Designing a minibinder for an HTH hxlR-type domain

The target is a bacterial HTH hxlR-type domain-containing protein.

Target sequence: MKKTKDNLRSHCPVNYGLEAFGDRWALLILRDIVFRGKHSYGEFLRSEEGFSTNILASRLDHLVETGILRREEHETDGRKESYWLTEKGLDLIPVLFEMILWSAKYDSQSEAKRIMRLVELIRDDNRSISQKVMEQVKRGEAIVAEYLS

Starting binder sequence: SMTLAEAAAYLEANGLPLTIENVEAEIAFLREEGKDNPDSRLGRYNRRRIAVLERALAELRAQ

Co-folded model of the target and the binder:
Amino acid sequence: MKKTKDNLRSHCPVNYGLEAFGDRWALLILRDIVFRGKHSYGEFLRSEEGFSTNILASRLDHLVETGILRREEHETDGRKESYWLTEKGLDLIPVLFEMILWSAKYDSQSEAKRIMRLVELIRDDNRSISQKVMEQVKRGEAIVAEYLS
Amino acid sequence: SMTLAEAAAYLEANGLPLTIENVEAEIAFLREEGKDNPDSRLGRYNRRRIAVLERALAELRAQ
Repeated sequence: MKKTKDNLRSHCPVNYGLEAFGDRWALLILRDIVFRGKHSYGEFLRSEEGFSTNILASRLDHLVETGILRREEHETDGRKESYWLTEKGLDLIPVLFEMILWSAKYDSQSEAKRIMRLVELIRDDNRSISQKVMEQVKRGEAIVAEYLS
Repeated sequence: SMTLAEAAAYLEANGLPLTIENVEAEIAFLREEGKDNPDSRLGRYNRRRIAVLERALAELRAQ
């Protein structure tokens, strides 16, 4: 799984997740892939949160090294390199869904209200809806339009 | 329509409103991104997204 034996502070399962995807920029990349259908380096740069090129490259490299993403290279233009969830990465979709439930409960201004259909499906049966979404993401579908309300 | 809703979601991912100008610019971006390797995974994915955006563009122009 890991490219190198290295900088894990421990093998606590919470720490494993923290070091694999627990960074603000890594999580936004995962959000962009799952909910916004972004896959290329150039698309991630256009996100409203404003990645610097150094941060974006570093986080994409990290997500590839940990086996969450697979990189498809472009011969001459790095902005056209693309990134796709592996099976390990797809397994994070139910985790992201639980984060949505938590955020919707505590943030009175949450944008989760814009996808309340999805929130209801997650609350009812995360396993069922996350399996469906994993298949949609495998097909390259952006999902957020389906669940906007 | 669902086509307009899907196009709006694509543009909103970049903080942009659904306008003819923004849809045209997005189509151009996706075409350029896929032009060197049209049969790559990214190229095929972009063709599908362009098709949605072109339908949305036609709907917007008809309004």

All structures and binding outcomes here are computed predictions, not measurements.

1. Would the binder bind better or worse after E6M/A13E/R48Y? Its Glu6 rests on target Ala145, Ala13 meets target Arg36 and Lys38, and Arg48 hydrogen-bonds to the target's Gly140 backbone. Worse, by prediction, so the starting design remains the incumbent. Met6 keeps its contact and Glu13 gains a salt bridge with Arg36, but the backbone bond to Lys38 disappears and Tyr48 finds no lasting partner. Those losses may outweigh the new charge pair.

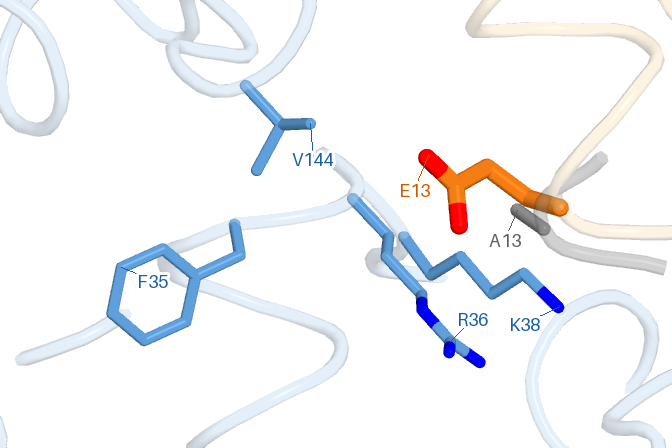
A13E near target Arg36 and Lys38, with the old side chain gray, the new one orange and target residues blue. These views use one predicted model apiece and draw its polar contacts as dashes; some don't hold up in repeat predictions, and the text doesn't count them.

2. How does A9S/A13E/R41Y change affinity? Binder Ala9 touches target Ala145, Ala13 meets target Arg36 and Lys38, and Arg41 lies against target Glu72 and Trp84, bonding to the target's Lys138 backbone. It probably lowers it greatly. The variant cannot be placed reliably on the target, so contacts cannot explain the drop.

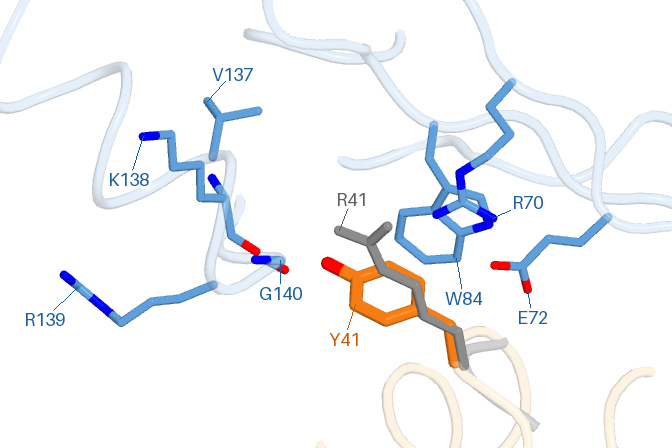
R41Y, laid onto the earlier design's pose, near target Glu72, Trp84 and Lys138.

3. Does E33D/L42M reduce affinity? Binder Glu33 hydrogen-bonds to target Ser40, and Leu42 sits against target Ser40 and Ser82. Yes, a reduction is predicted. Asp33 keeps the bond and Met42 also reaches target His39 and Trp84, but binder Glu32 loses its hold on target Lys80. The shorter acid or longer hydrophobic side chain may shift the end of helix 2.

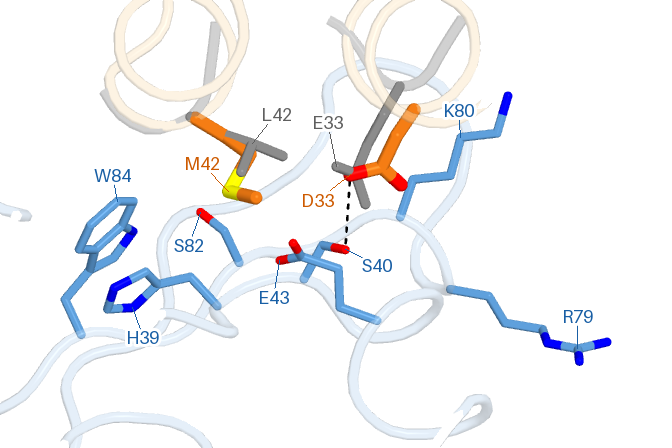
E33D/L42M beside target His39, Ser40, Ser82 and Trp84.

4. Is A5L/A13R/E33V beneficial, detrimental or neutral? Binder Ala5 grazes target Ala145, Ala13 meets target Arg36 and Lys38, and Glu33 bonds to target Ser40. Strongly detrimental, the prediction says, and no dependable binding arrangement emerges. Arginine may crowd its positive neighbors, and valine has no side-chain group to bond with Ser40, but the cause is unresolved.

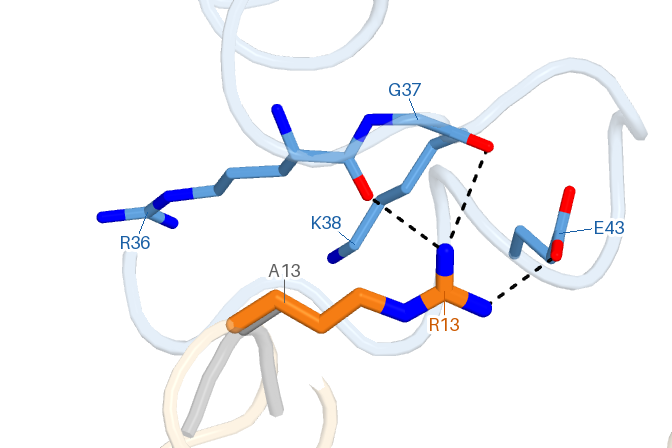
A13R near target Arg36, Gly37 and Lys38.

5. Would binding be better or worse after N14E/F29Q/R49Y? Binder Asn14 bonds to target Lys38, Phe29 covers target Glu43 and Arg46, and Arg49 engages the target's Gly37 backbone and Glu43. Much worse, as modelled, with the binder's placement uncertain. Giving up an aromatic surface and a salt bridge together could plausibly undermine this patch.

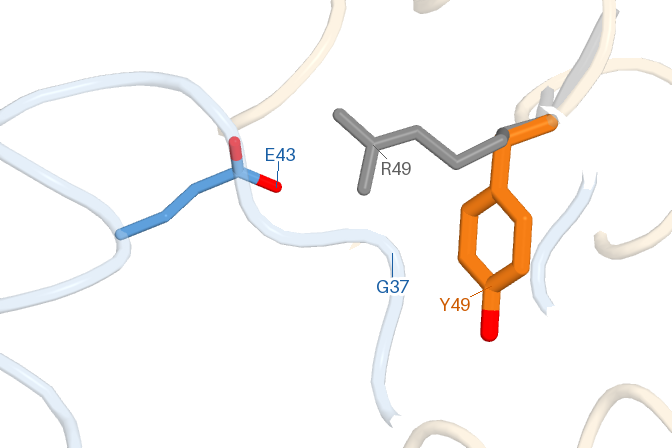
R49Y, laid onto the earlier design's pose, near target Gly37 and Glu43.

6. What does M2I/A9V/R49K do to affinity? Binder Met2 has no regular partner, Ala9 touches target Ala145, and Arg49 engages target Gly37 and Glu43. It probably raises it, and this variant becomes the incumbent. Ile2 stays clear, Lys49 preserves arginine's interactions, and Val9 reaches target Val144 as well as Ala145, though binder Arg41 loses its bond to target Lys138. A snugger hydrophobic fit is plausible, but valine's share is not isolated.

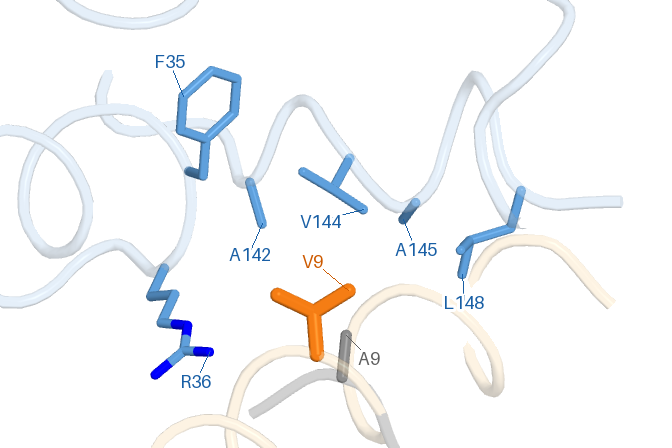
A9V beside target Val144 and Ala145.

7. Does F29L/R41N weaken binding? Binder Phe29 spans target Glu43 and Arg46, while Arg41 leans on target Glu72 and Trp84. Yes, it is expected to. Leu29 retains only Arg46, and Asn41 touches Trp84 while bonding to Glu72 through its backbone. Despite new polar contacts elsewhere, the smaller side chains may cover the target less well, and asparagine lacks a charge to complement Glu72.

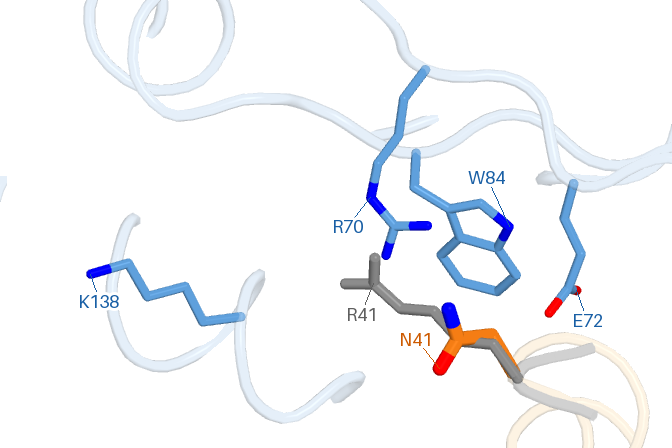
R41N near target Glu72 and Trp84.

8. Which describes E12D/E26W/L30W: beneficial, detrimental or neutral? Binder Glu12 and Glu26 form salt bridges with target Arg114 and Arg46 respectively, and Leu30 skims target Glu43. Detrimental, by prediction. Asp12 keeps its bridge and Trp30 bonds to Glu43, but Trp26 merely rests against Arg46. The lost charge pair may matter, as may the lost bond between binder Asp36 and target His74.

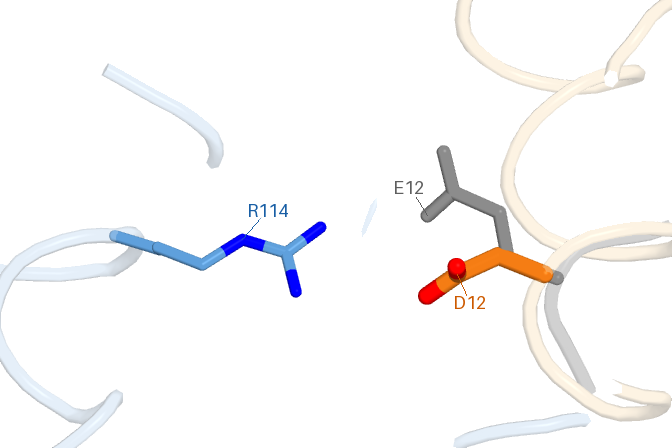
E12D beside target Arg114.

9. Would the binder fare better or worse with A13R/N37V? Its Ala13 meets target Arg36 and Lys38, and Asn37 brushes target His74. Far worse, the modelling suggests. Arg13 bonds to the backbone of target Phe35 and Arg36, but brings a positive charge close to Arg36. Val37 contacts His74, while binder Asp36 loses its bond there. Repulsion may contribute, though since glutamate at 13 also accompanies losses, size could be the broader problem.

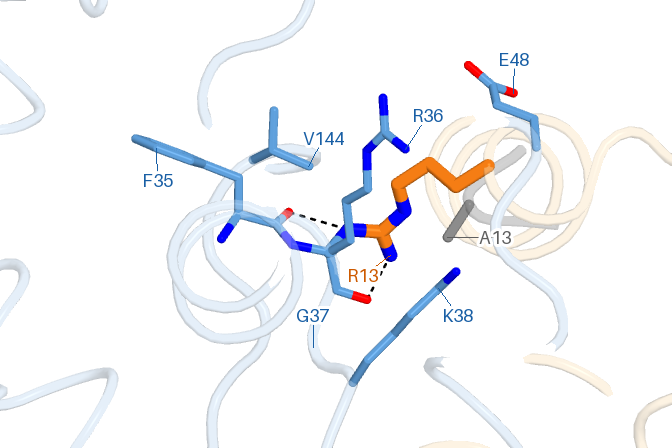
A13R among target Phe35, Arg36 and Lys38.

10. How does E6Q/Y45Q affect affinity? Binder Glu6 touches target Ala142 and Ala145, while Tyr45 nestles among target Gly37, His39, Trp84 and Gly140, bonding to both glycine backbones. It probably leaves it about unchanged, and the incumbent stays. Gln6 keeps Ala145, and Gln45 keeps all but Gly37. Glutamine may be long and polar enough to do much of tyrosine's job, or the mutations may offset each other.

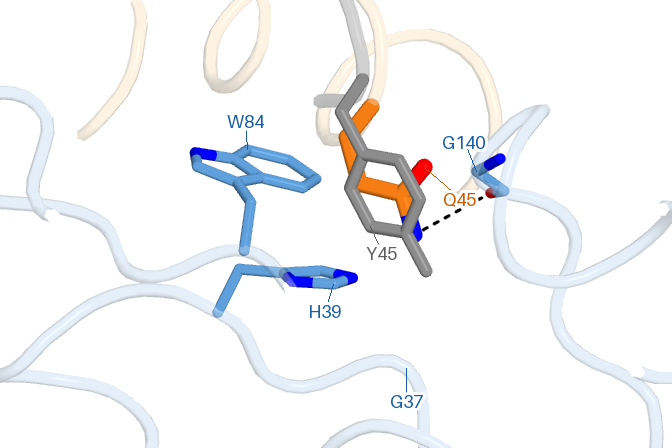
Y45Q among target Gly37, His39, Trp84 and Gly140.

11. Does F29I/E33D/R41Q lower affinity? Binder Phe29 covers target Glu43 and Arg46, Glu33 bonds to target Ser40, and Arg41 lies along target Glu72 and Trp84. Yes, in the prediction. Ile29 loses Glu43 and Asp33 only grazes Ser40, although Gln41 bonds to target Arg70 and Glu72. As in variant 7, new hydrogen bonds apparently fail to make up for shorter side chains.

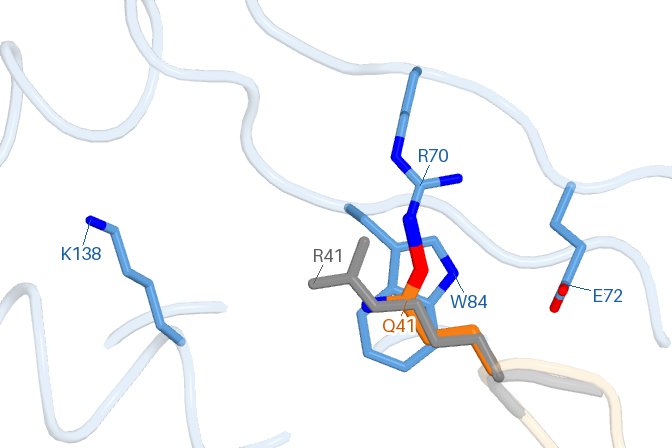
R41Q near target Arg70, Glu72 and Trp84.

12. Should E6L/V9F count as beneficial, detrimental or neutral? Binder Glu6 touches target Ala142 and Ala145, and Val9 sits on target Val144 and Ala145. Detrimental, as computed. Leu6 keeps Ala145, while Phe9 leaves it and spreads across target Phe35, Arg36, Val144 and Leu148. The ring may be too bulky for helix 1 to seat well.

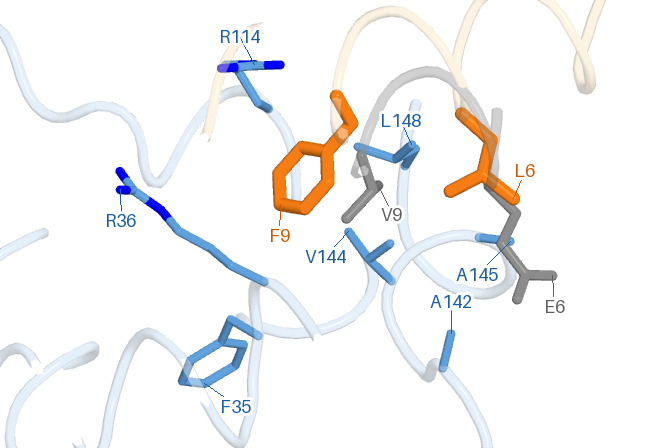
E6L/V9F near target Phe35, Val144, Ala145 and Leu148.

13. Is binding better or worse after V9A/Y45S/R55E? Binder Val9 meets target Val144 and Ala145, Tyr45 lies among target Gly37, His39, Trp84 and Gly140, and Arg55 has no consistent partner. Worse, according to the prediction. Ala9 and Ser45 make only glancing contact, and Glu55 stays clear. Both smaller side chains probably leave gaps.

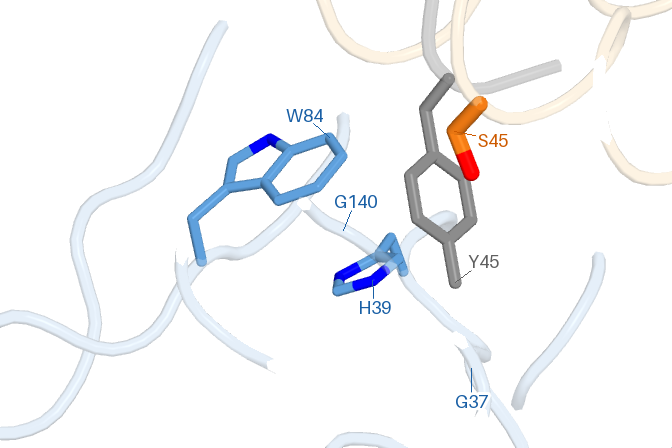
Y45S among target Gly37, His39, Trp84 and Gly140.

14. How does affinity respond to E6Q/L11V? Binder Glu6 touches target Ala142 and Ala145, while Leu11 makes no sustained target contact. It probably rises, and the variant becomes the incumbent. Gln6 keeps Ala145, Val11 stays off the interface, and binder Phe29 adds target Gly42. These contacts do little to explain the gain. Removing a charge near a nonpolar patch might help, as might altered packing within the binder.

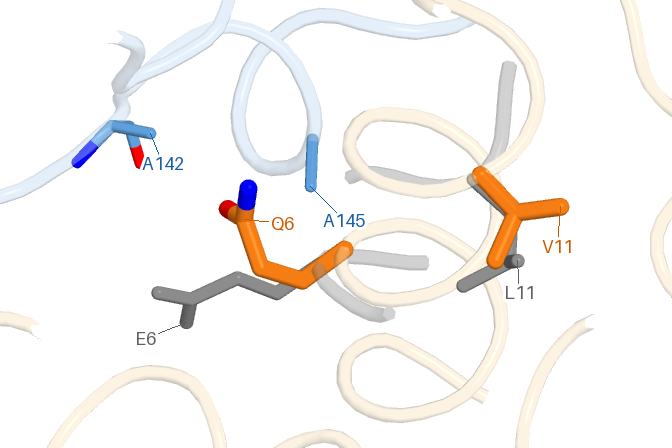
E6Q/L11V with target Ala142 and Ala145.

15. Does G15H/D36H/Y45S cost affinity? Binder Gly15 skims target Glu48, Asp36 bonds to target His74 and pairs with target Lys80, and Tyr45 contacts target Gly37, His39, Trp84 and Gly140. Yes, a large drop is predicted. His15 reaches Glu48, but His36 disengages and Ser45 scarcely reaches its neighbors. Losing both the loop's charge pair and the tyrosine's packing is a likely cause.

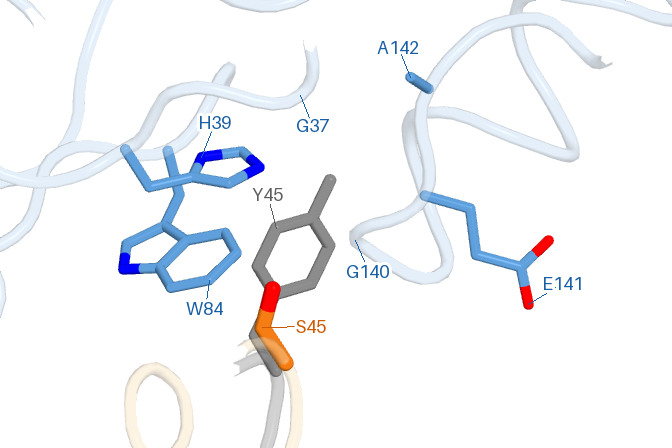
Y45S near target His39, Trp84 and Gly140.

16. Is I2K/N14W/E33Q helpful, harmful or neutral? Binder Ile2 now touches target Ala145, Asn14 meets target Lys38 and Arg46, and Glu33 bonds to target Ser40. Very harmful to predicted binding. The binder docks differently, with Trp14 against target Glu111, Arg114, Val144 and Leu148, Lys2 free, and Gln33 far from its old role. Tryptophan may not fit asparagine's polar site, though any of the mutations could drive the move.

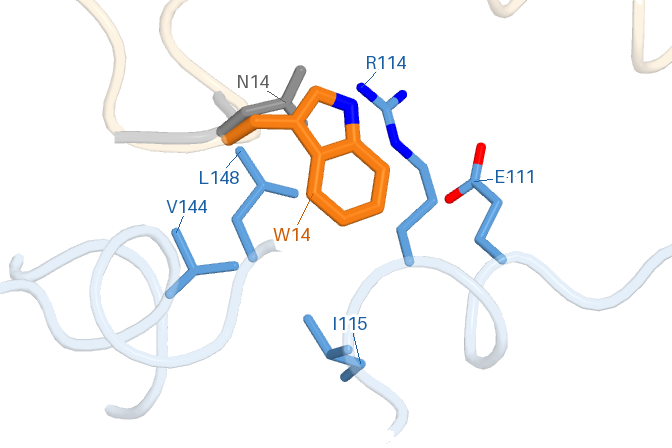
N14W near target Glu111, Arg114, Val144 and Leu148, with the old binder laid onto the new pose.

17. Would the binder hold the target more or less tightly after V9F/L42N? Its Val9 rests on target Val144, and Leu42 on target Ser40 and Ser82. Much less tightly, by prediction. Phe9 adds target Leu148, while Asn42 keeps only Ser82. The ring may again be oversized, and polar asparagine may fill leucine's place poorly.

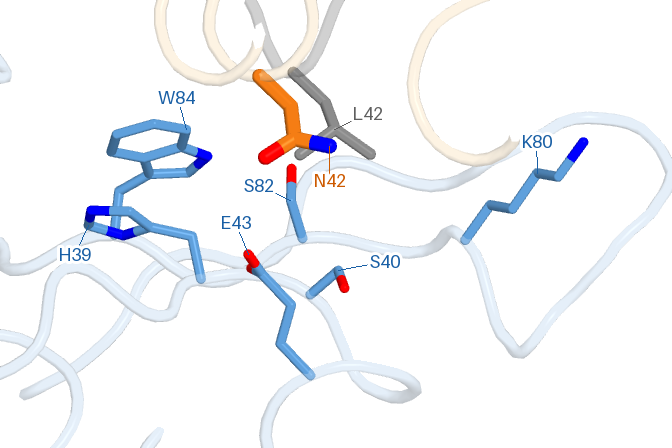
L42N beside target Ser40 and Ser82.

18. How does Q6W/A13E alter affinity? Binder Gln6 touches target Ala145, and Ala13 lies against target Arg36, bonding through its backbone to target Lys38. It probably lowers it sharply. Trp6 spreads over target Ala142, Ile143 and Ala145, while Glu13 loses the Lys38 bond and forms no salt bridge. Added bulk may keep helix 1 from settling closely.

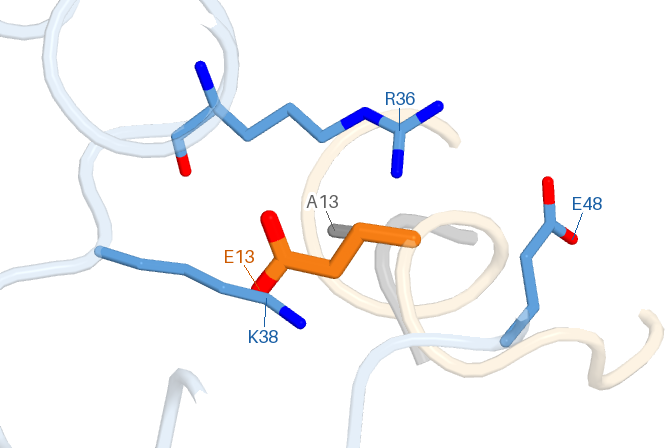
A13E near target Arg36 and Lys38.

The best design is variant 14, which carries M2I/E6Q/A9V/L11V/R49K. It has a confidently modelled interface and is predicted to bind far better than the start.

Final binder sequence: SITLAQAAVYVEANGLPLTIENVEAEIAFLREEGKDNPDSRLGRYNRRKIAVLERALAELRAQ

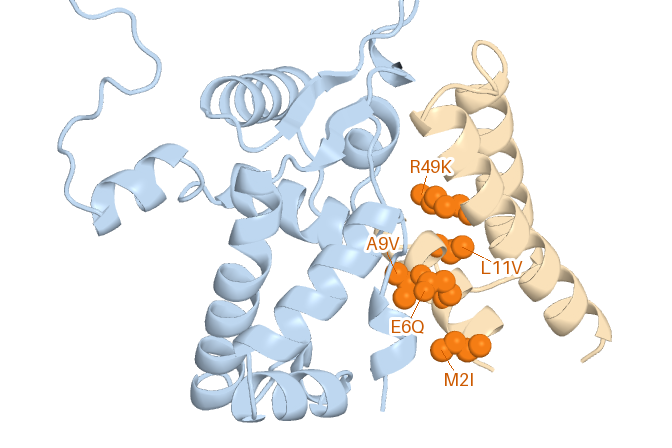
The final complex, with the target pale blue, the binder pale orange and the side chains that differ from the start as orange spheres.

What does this target want from a binder? Because mutations come in groups, each preference is an inference. Along binder helix 1, the predictions favor modest side chains: Gln6 and Val9 facing target Ala145 and Val144, and Ala13 and Asn14 beside target Arg36 and Lys38, with acidic Glu12 pairing with target Arg114. In helix 2 and the following loop, they favor aromatic Phe29 over target Glu43 and Arg46, with acidic Glu26, Glu33 and Asp36 meeting target Arg46, Ser40 and Lys80 respectively.

In binder helix 3, the predictions favor long Arg41 along target Glu72 and Trp84, Leu42 against target Ser40 and Ser82, and positively charged Lys49 beside target Glu43. Position 45 appears to need a side chain that reaches target His39 and Trp84 and bonds to the target's Gly140 backbone, as tyrosine and glutamine do. The predictions disfavor large rings at binder positions 6, 9 and 14, long charged residues at 13, smaller side chains at 29 and 41, and serine at 45. Extra contacts often accompany weaker predicted binding here, so a close fit that preserves existing bonds appears to matter more than added bulk.